Target, a DNA alkylation repair enzyme from Lactobacillales: MFEMKANKANQAPMARYMRNQFQFLGLKTPQRKAASKAFIQASKTVPVAKMMEEIAELYDRDEREYQYVAIDVADANVKRLSFKDVKTLTKYIQVKSWWDTVDTWRKVFGDFVVLHPDEKRAVFDLFYQHDNFWMRRVAILLQLLEKETLDTELLAKAIEYDIDTDEFFIQKAIGWALRNYSKFNPAWVRRFVAEHHLSKLAVREGTKYL

Starting design, a 77-residue minibinder: MRKLTEDERIYRRFMRSARKAVKKFKKSGDKNVELFILDFLMDFEQELEEENLDTDSGFGKGSYWEQRIIVEKLLEE

Predicted starting complex, target first:
Amino acid sequence: MFEMKANKANQAPMARYMRNQFQFLGLKTPQRKAASKAFIQASKTVPVAKMMEEIAELYDRDEREYQYVAIDVADANVKRLSFKDVKTLTKYIQVKSWWDTVDTWRKVFGDFVVLHPDEKRAVFDLFYQHDNFWMRRVAILLQLLEKETLDTELLAKAIEYDIDTDEFFIQKAIGWALRNYSKFNPAWVRRFVAEHHLSKLAVREGTKYL
Amino acid sequence: MRKLTEDERIYRRFMRSARKAVKKFKKSGDKNVELFILDFLMDFEQELEEENLDTDSGFGKGSYWEQRIIVEKLLEE
Repeated sequence: MFEMKANKANQAPMARYMRNQFQFLGLKTPQRKAASKAFIQASKTVPVAKMMEEIAELYDRDEREYQYVAIDVADANVKRLSFKDVKTLTKYIQVKSWWDTVDTWRKVFGDFVVLHPDEKRAVFDLFYQHDNFWMRRVAILLQLLEKETLDTELLAKAIEYDIDTDEFFIQKAIGWALRNYSKFNPAWVRRFVAEHHLSKLAVREGTKYL
Repeated sequence: MRKLTEDERIYRRFMRSARKAVKKFKKSGDKNVELFILDFLMDFEQELEEENLDTDSGFGKGSYWEQRIIVEKLLEE
């Protein structure tokens, strides 16, 4: 059974950072990456079905760092995933949800979309208009790191659906997506902000570099 | 002359930003302390990520977990 050695001194402060919602081993990222390196490497050669079972088992554990390792396994194997596998993994957005895991999962799904641009719309639709706002946060942020390949129609749709949503994590996501894209296409973001009634938070964040 | 490490630069940047943000928050009369802390800490992490600095999405590098404790302490001053 894969296990990582706890760092007791860090457990309380790391839990407090996450509002004491989760137990922690106390492993900061360099320690966690070192402790999980061999396990993640071995995951690259197991059948995908077995890898998915390993992710599920890690997600059932109490200690938060095991959920981080589960996501790292998925990311390390993103080239081996089918759309069906991605669809299964999106369900973890709604499990033990907080911004730390949701945003890390977003990276996995964003990486998949970059590798499979013909499937971007299908992946986007898994998150778009979902009842759970964490899923909708991923719809807004799916293309976060894209530049010229960003589909502004999908970005606009995601933002427009949630433009009035009274949820901090949604309005913060809107601001972040606009801010990051403004580095590449400031004219589009200026126009989008001018043409929409965005929240004060989304405007503040989205126009930070303009 | 000794160069600052990346961690030392990030820490100094954090302290400047945190002091400024807490001062503004206290003057605003806003009572939602938890939302302020979330907003500030997430902004700081997002800034580091946008600059391709080592931002572990889980806890950051160096004094990441101390960041919340530091902000709480500044709010109590």

The binder's second helix lies against the target's aromatic Trp99, Phe168, Phe169 and Trp176. Beside them, the target presents the basic Lys172, Arg179, Lys183, Arg204 and Lys208, along with the acidic Glu205. The binder's third helix and the loop before it meet another target patch, which includes Pro13, Met14, Arg16, Tyr17, Lys28 and Thr29.

Every substitution is made in the binder and compared with the best design so far, initially the starting design. All structures and binding effects here are computed, and none is measured.

## Trial 1: position 41

Does p.Leu41Ile improve binding to the target?

Prediction: No, it is roughly neutral. On the second helix, leucine and isoleucine both rest against target Tyr17, suggesting that either hydrophobic shape serves. Binder Asp43 loses its salt bridge to target Arg204 without evident cost. Leu41 stays.

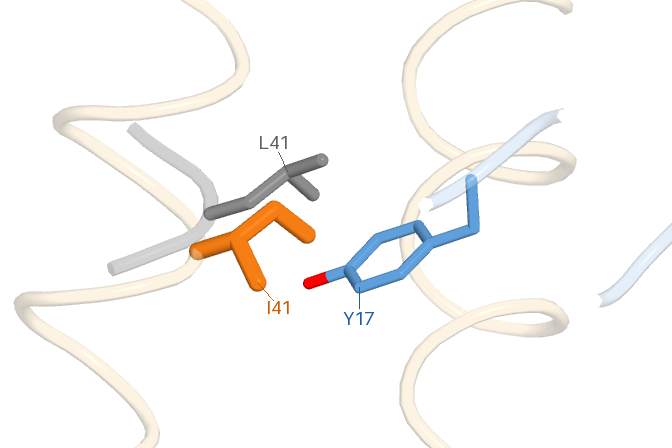
Binder p.Leu41Ile beside target Tyr17, with the old side chain gray, the new one orange and the target blue. In every panel, a dashed line is a polar contact in that particular model; the text follows the consensus of the predictions, so the two can differ.

## Trial 2: position 68

Would p.Arg68Gln be a step backward for this binder?

Prediction: No, more like standing still. Arg68, on the third helix, touches target Tyr17 and the similarly charged Arg16. Glutamine keeps only the Tyr17 contact, so relief from repulsion may offset the lost packing. Arg68 stays.

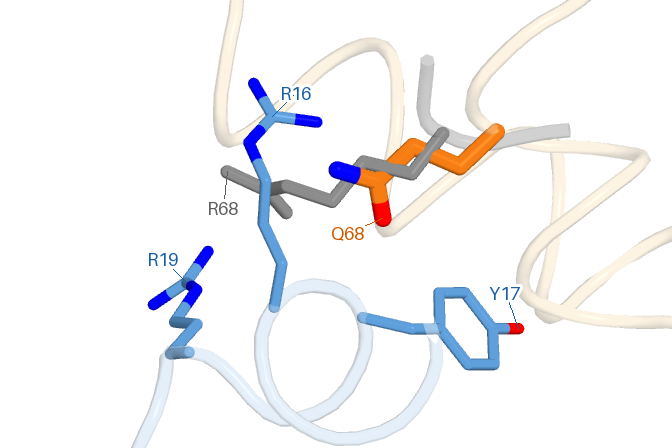
Binder p.Arg68Gln with target Arg16, Tyr17 and Arg19.

## Trial 3: position 45

Should the p.Glu45Trp variant bind worse than the best design so far?

Prediction: No, about the same. Glu45, on the second helix, lies against target Trp99, and tryptophan reaches target Trp176 as well. The extra aromatic contact brings no clear benefit, and the substitution is not kept.

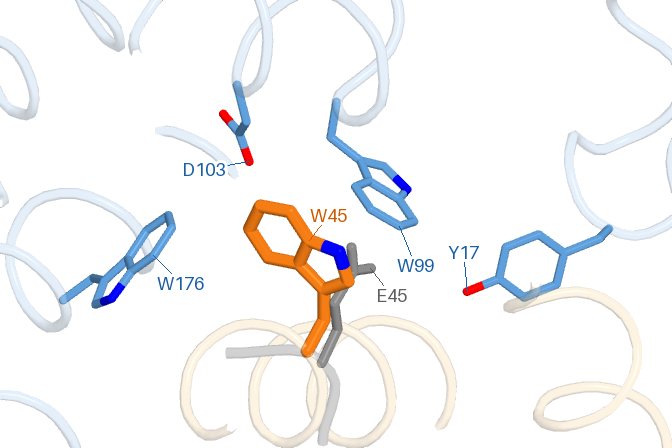
Binder p.Glu45Trp with target Tyr17, Trp99, Asp103 and Trp176.

## Trial 4: position 50

Would the binder bind better or worse after p.Glu50Asp?

Prediction: Neither, it should be similar. Glu50, on the second helix, hydrogen-bonds to target Trp176 and Tyr209 and forms salt bridges with target Arg179 and Lys183. The shorter aspartate retains only the Lys183 bridge, so a negative charge near this basic patch may matter more than the exact bonds. Glu50 stays.

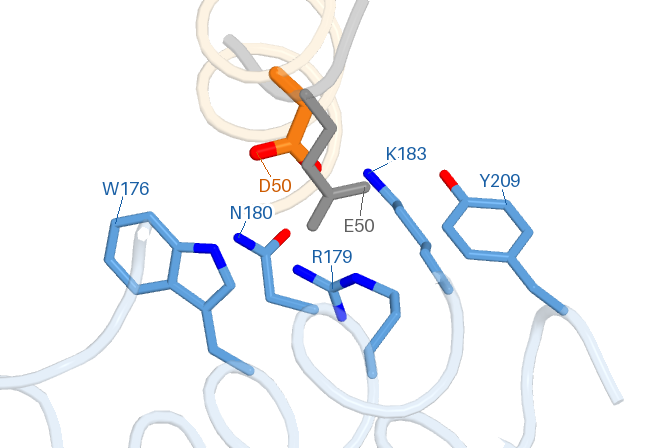
Binder p.Glu50Asp with target Trp176, Arg179, Lys183 and Tyr209.

## Trial 5: position 39

Does p.Asp39Glu improve binding to the target?

Prediction: No, it makes binding worse. Asp39, on the second helix, touches target Phe168 and pairs with target Lys172 and Arg204. Glutamate preserves these contacts but loses a backbone hydrogen bond with Lys172.

Elsewhere, binder Leu38 gains contact with target Trp99, but binder Met42, Asp43 and Glu47 lose their links to target Phe168, Arg204 and Lys208, respectively. The longer side chain probably unsettles the helix's fit. Asp39 stays.

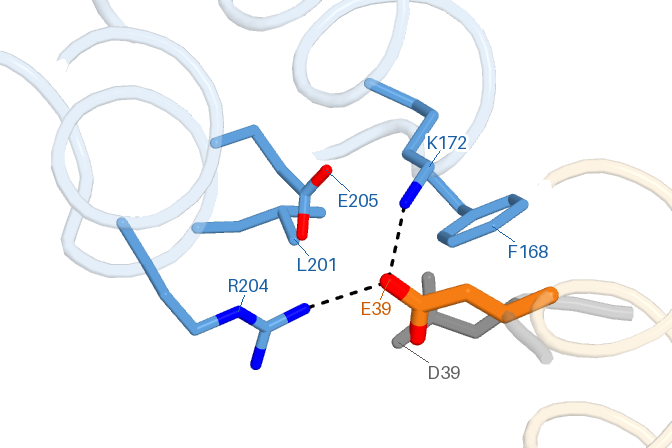
Binder p.Asp39Glu with target Phe168, Lys172, Arg204 and Glu205.

## Trial 6: position 65

Would p.Trp65Glu be a step backward for this binder?

Prediction: Yes, binding worsens. Trp65, on the third helix, spreads across target Pro13, Met14 and Lys28, whereas glutamate reaches only Pro13. Salt bridges from binder Glu34 to target Arg19 and binder Asp43 to target Arg204 also disappear. A smaller, charged group seems a poor replacement for the broad ring, and Trp65 stays.

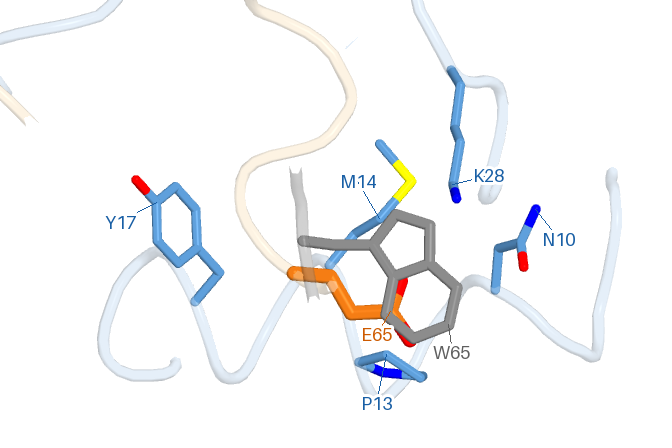
Binder p.Trp65Glu with target Pro13, Met14 and Lys28.

## Trial 7: position 56

Should we expect weaker binding from p.Asp56Glu than from the best design so far?

Prediction: No, about the same. At this loop position, either acid touches target Thr29 and hydrogen-bonds to its side chain and backbone. The loop apparently accommodates the extra length, and binder Lys61 gains a backbone hydrogen bond with target Lys28. Asp56 stays.

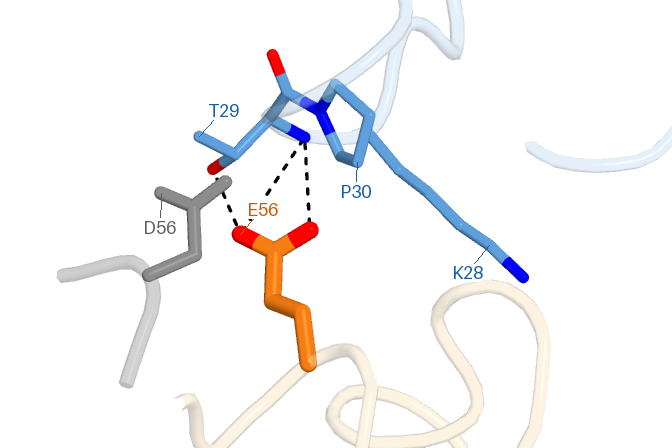
Binder p.Asp56Glu near target Lys28, Thr29 and Pro30, with the old binder laid onto the new pose.

## Trial 8: position 50

Would the binder bind better or worse after p.Glu50Ile?

Prediction: Worse, apparently. Isoleucine sits against target Asn180, Lys183 and Tyr209, but makes none of glutamate's hydrogen bonds or salt bridges. Since aspartate is tolerated here, loss of the charge is the likely cause. Glu50 stays.

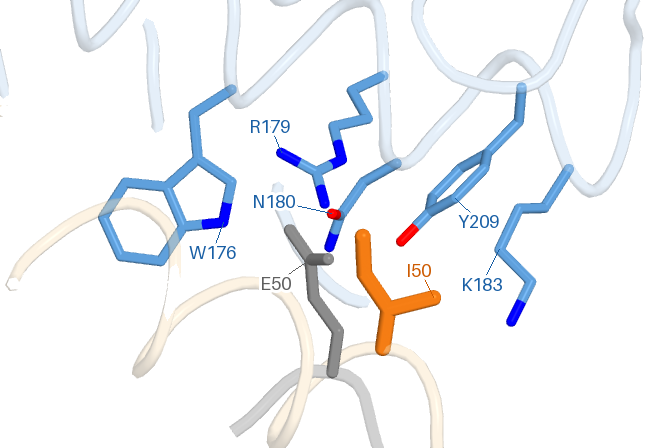
Binder p.Glu50Ile with target Arg179, Asn180, Lys183 and Tyr209.

## Trial 9: position 58

Does p.Gly58Leu improve binding to the target?

Prediction: No, it weakens binding. Neither glycine nor leucine makes lasting contact with the target from this loop position, so the contacts do not explain the result. Gly58 stays.

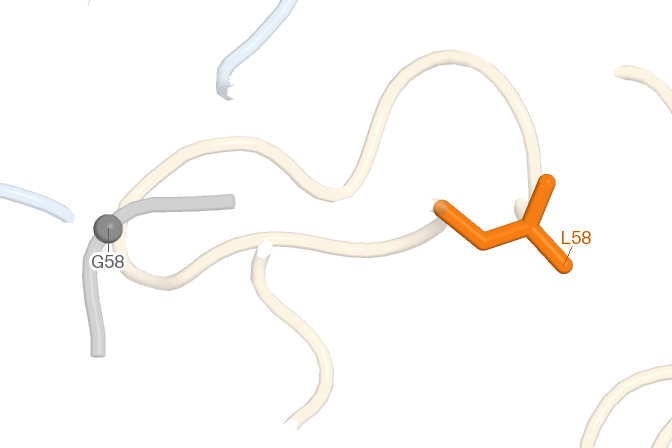
Binder p.Gly58Leu, with the old binder laid onto the new pose and no target residue close enough to draw.

## Trial 10: position 42

Would p.Met42Tyr be a step backward for this binder?

Prediction: Yes, binding becomes far worse. Met42, on the second helix, nestles among target Trp99, Phe168 and Phe169. With tyrosine, the binder cannot be placed reliably, so its new contacts are unknown. Plausibly, a flexible, nonpolar chain fits this aromatic cluster where a rigid ring with a hydroxyl cannot. Met42 stays.

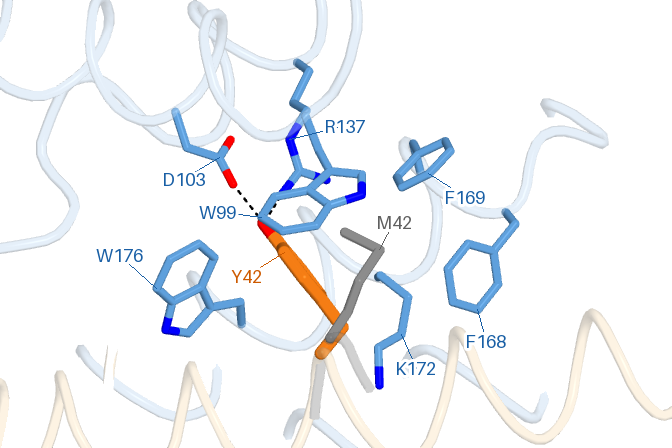
Binder p.Met42Tyr with target Trp99, Phe168, Phe169 and their neighbors.

## Trial 11: position 39

Should the p.Asp39Thr variant bind worse than the best design so far?

Prediction: Yes, far worse. Threonine still touches target Phe168, but gives up the salt bridges to target Lys172 and Arg204 and the backbone hydrogen bond with Lys172. A new hydrogen bond from binder Gln46 to that lysine does not compensate. Together with the glutamate result, this suggests that both charge and length matter. Asp39 stays.

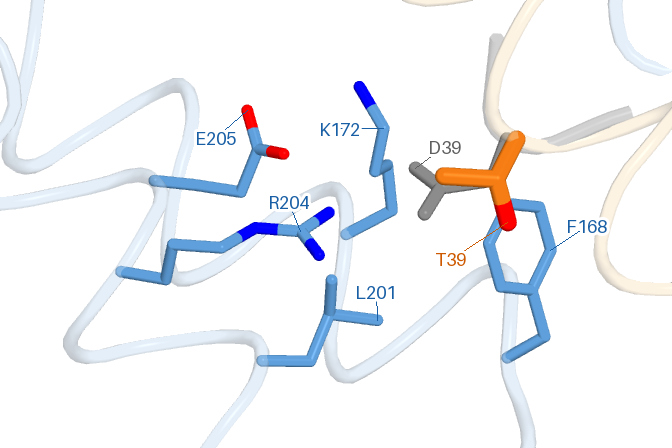
Binder p.Asp39Thr with target Phe168, Lys172, Arg204 and Glu205.

## Trial 12: position 50

Would the binder bind better or worse after p.Glu50Leu?

Prediction: Worse, it seems. Leucine touches target Lys183 and Tyr209 without glutamate's polar bonds, and binder Asp43 loses its bridge to target Arg204. Leucine and isoleucine both fall short, which points to the missing charge more than to a particular shape. Glu50 stays.

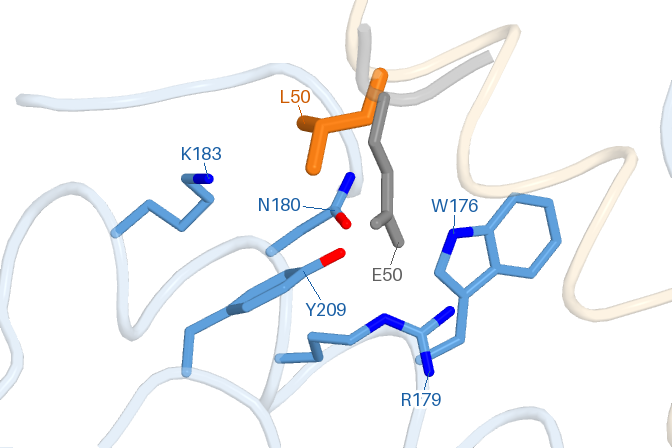
Binder p.Glu50Leu with target Trp176, Arg179, Lys183 and Tyr209.

## Trial 13: position 43

Does p.Asp43Ser improve binding to the target?

Prediction: Yes. Asp43, on the second helix, forms salt bridges with target Lys172 and Arg204, but also sits near the negative target Glu205. Neutral serine hydrogen-bonds to both Lys172 and Glu205. The gain probably comes from turning a repelling neighbor into a partner, while binder Asp39 still supplies a charge for the basic residues. This variant becomes the best design so far.

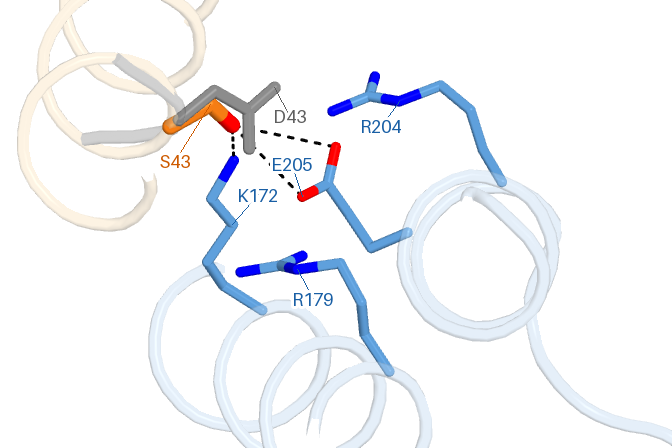
Binder p.Asp43Ser with target Lys172, Arg179, Arg204 and Glu205.

## Trial 14: position 64

Would p.Tyr64Gly be a step backward for the binder now carrying Ser43?

Prediction: No, a step forward. Tyr64, on the third helix, leans on target Tyr17 and Met18. Glycine only grazes Tyr17, while neighboring binder Trp65 gains contact with target Asn10. Removing the ring may let the tryptophan settle more fully against the target. Gly64 joins Ser43 in the best design so far.

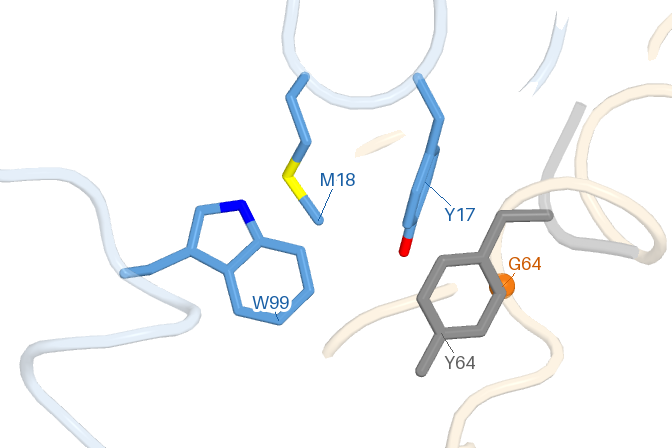
Binder p.Tyr64Gly with target Tyr17, Met18 and Trp99.

## Trial 15: position 65

Should we expect weaker binding from p.Trp65Met than from the best design so far?

Prediction: Yes, weaker. Binder Trp65 now covers target Asn10, Pro13, Met14, Tyr17 and Lys28, and methionine loses Tyr17 and Lys28. With both a charged and a nonpolar replacement faring worse, the ring's breadth appears to matter. Trp65 stays.

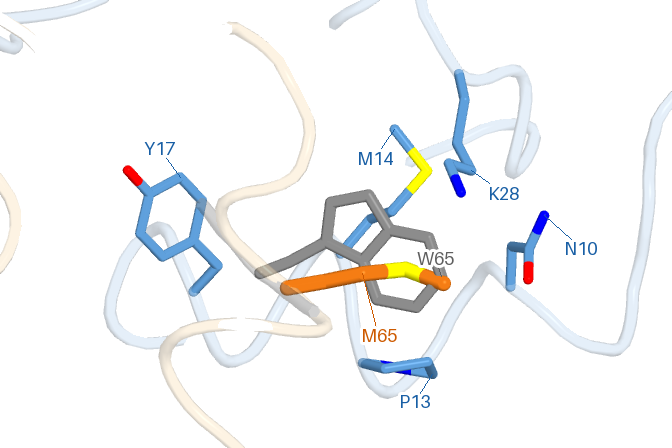
Binder p.Trp65Met with target Asn10, Pro13, Met14, Tyr17 and Lys28.

## Trial 16: position 58

Would the binder bind better or worse after p.Gly58Asp?

Prediction: Neither, it should be similar. Like glycine, aspartate has no persistent target contact here. The loop apparently does not require glycine, though the contacts do not reveal why aspartate is tolerated and leucine, in the earlier design, is not. Gly58 stays.

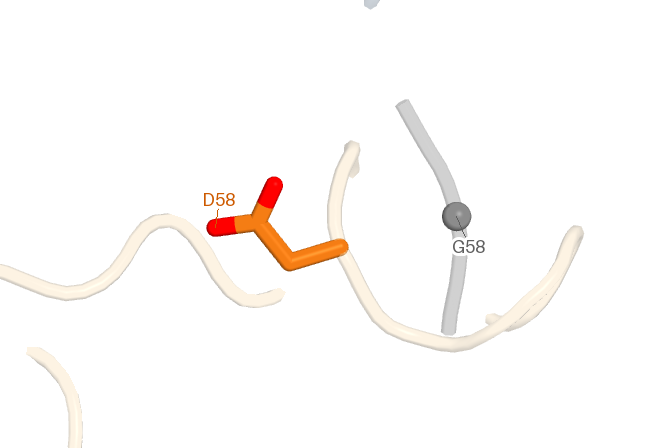
Binder p.Gly58Asp, with no target residue close enough to draw.

## The resulting design

The best design overall carries p.Asp43Ser and p.Tyr64Gly. It is predicted to bind better than the starting design, and its interface is modelled with confidence.

Final sequence: MRKLTEDERIYRRFMRSARKAVKKFKKSGDKNVELFILDFLMSFEQELEEENLDTDSGFGKGSGWEQRIIVEKLLEE

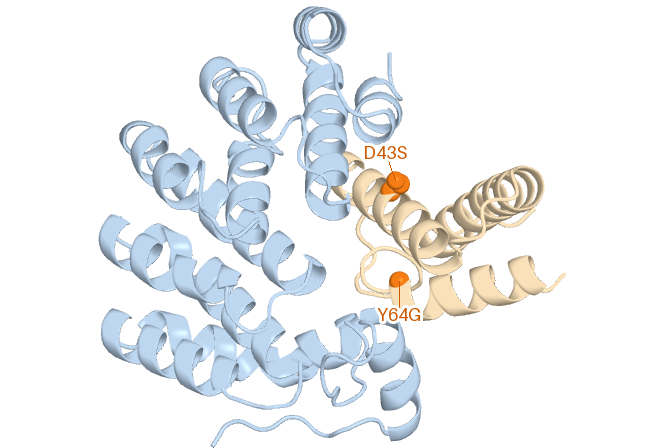
The whole final complex, with the target pale blue, the binder pale orange and the changed binder residues Ser43 and Gly64 as orange spheres.

## What this target wants

On the binder's second helix, the predictions favor a short acid at position 39, facing target Lys172 and Arg204, and methionine at 42, among target Trp99, Phe168 and Phe169. Binder Leu35 and Leu38 also touch that cluster, though neither is varied here. Position 43 does better with a small, neutral hydrogen-bonding side chain between target Lys172 and Glu205, while position 50 suits an acid of either length near target Arg179 and Lys183.

On the third helix, they favor tryptophan at 65, spread over the target surface around Pro13 and Met14, with glycine in place of tyrosine at 64. The alternatives tried at binder positions 41, 45, 56 and 68 make little predicted difference.

The predictions argue most strongly against tyrosine at binder position 42 and threonine at 39. They also disfavor a longer acid at 39, branched hydrophobic side chains at 50, leucine at 58, and glutamate or methionine in place of the broad ring at 65.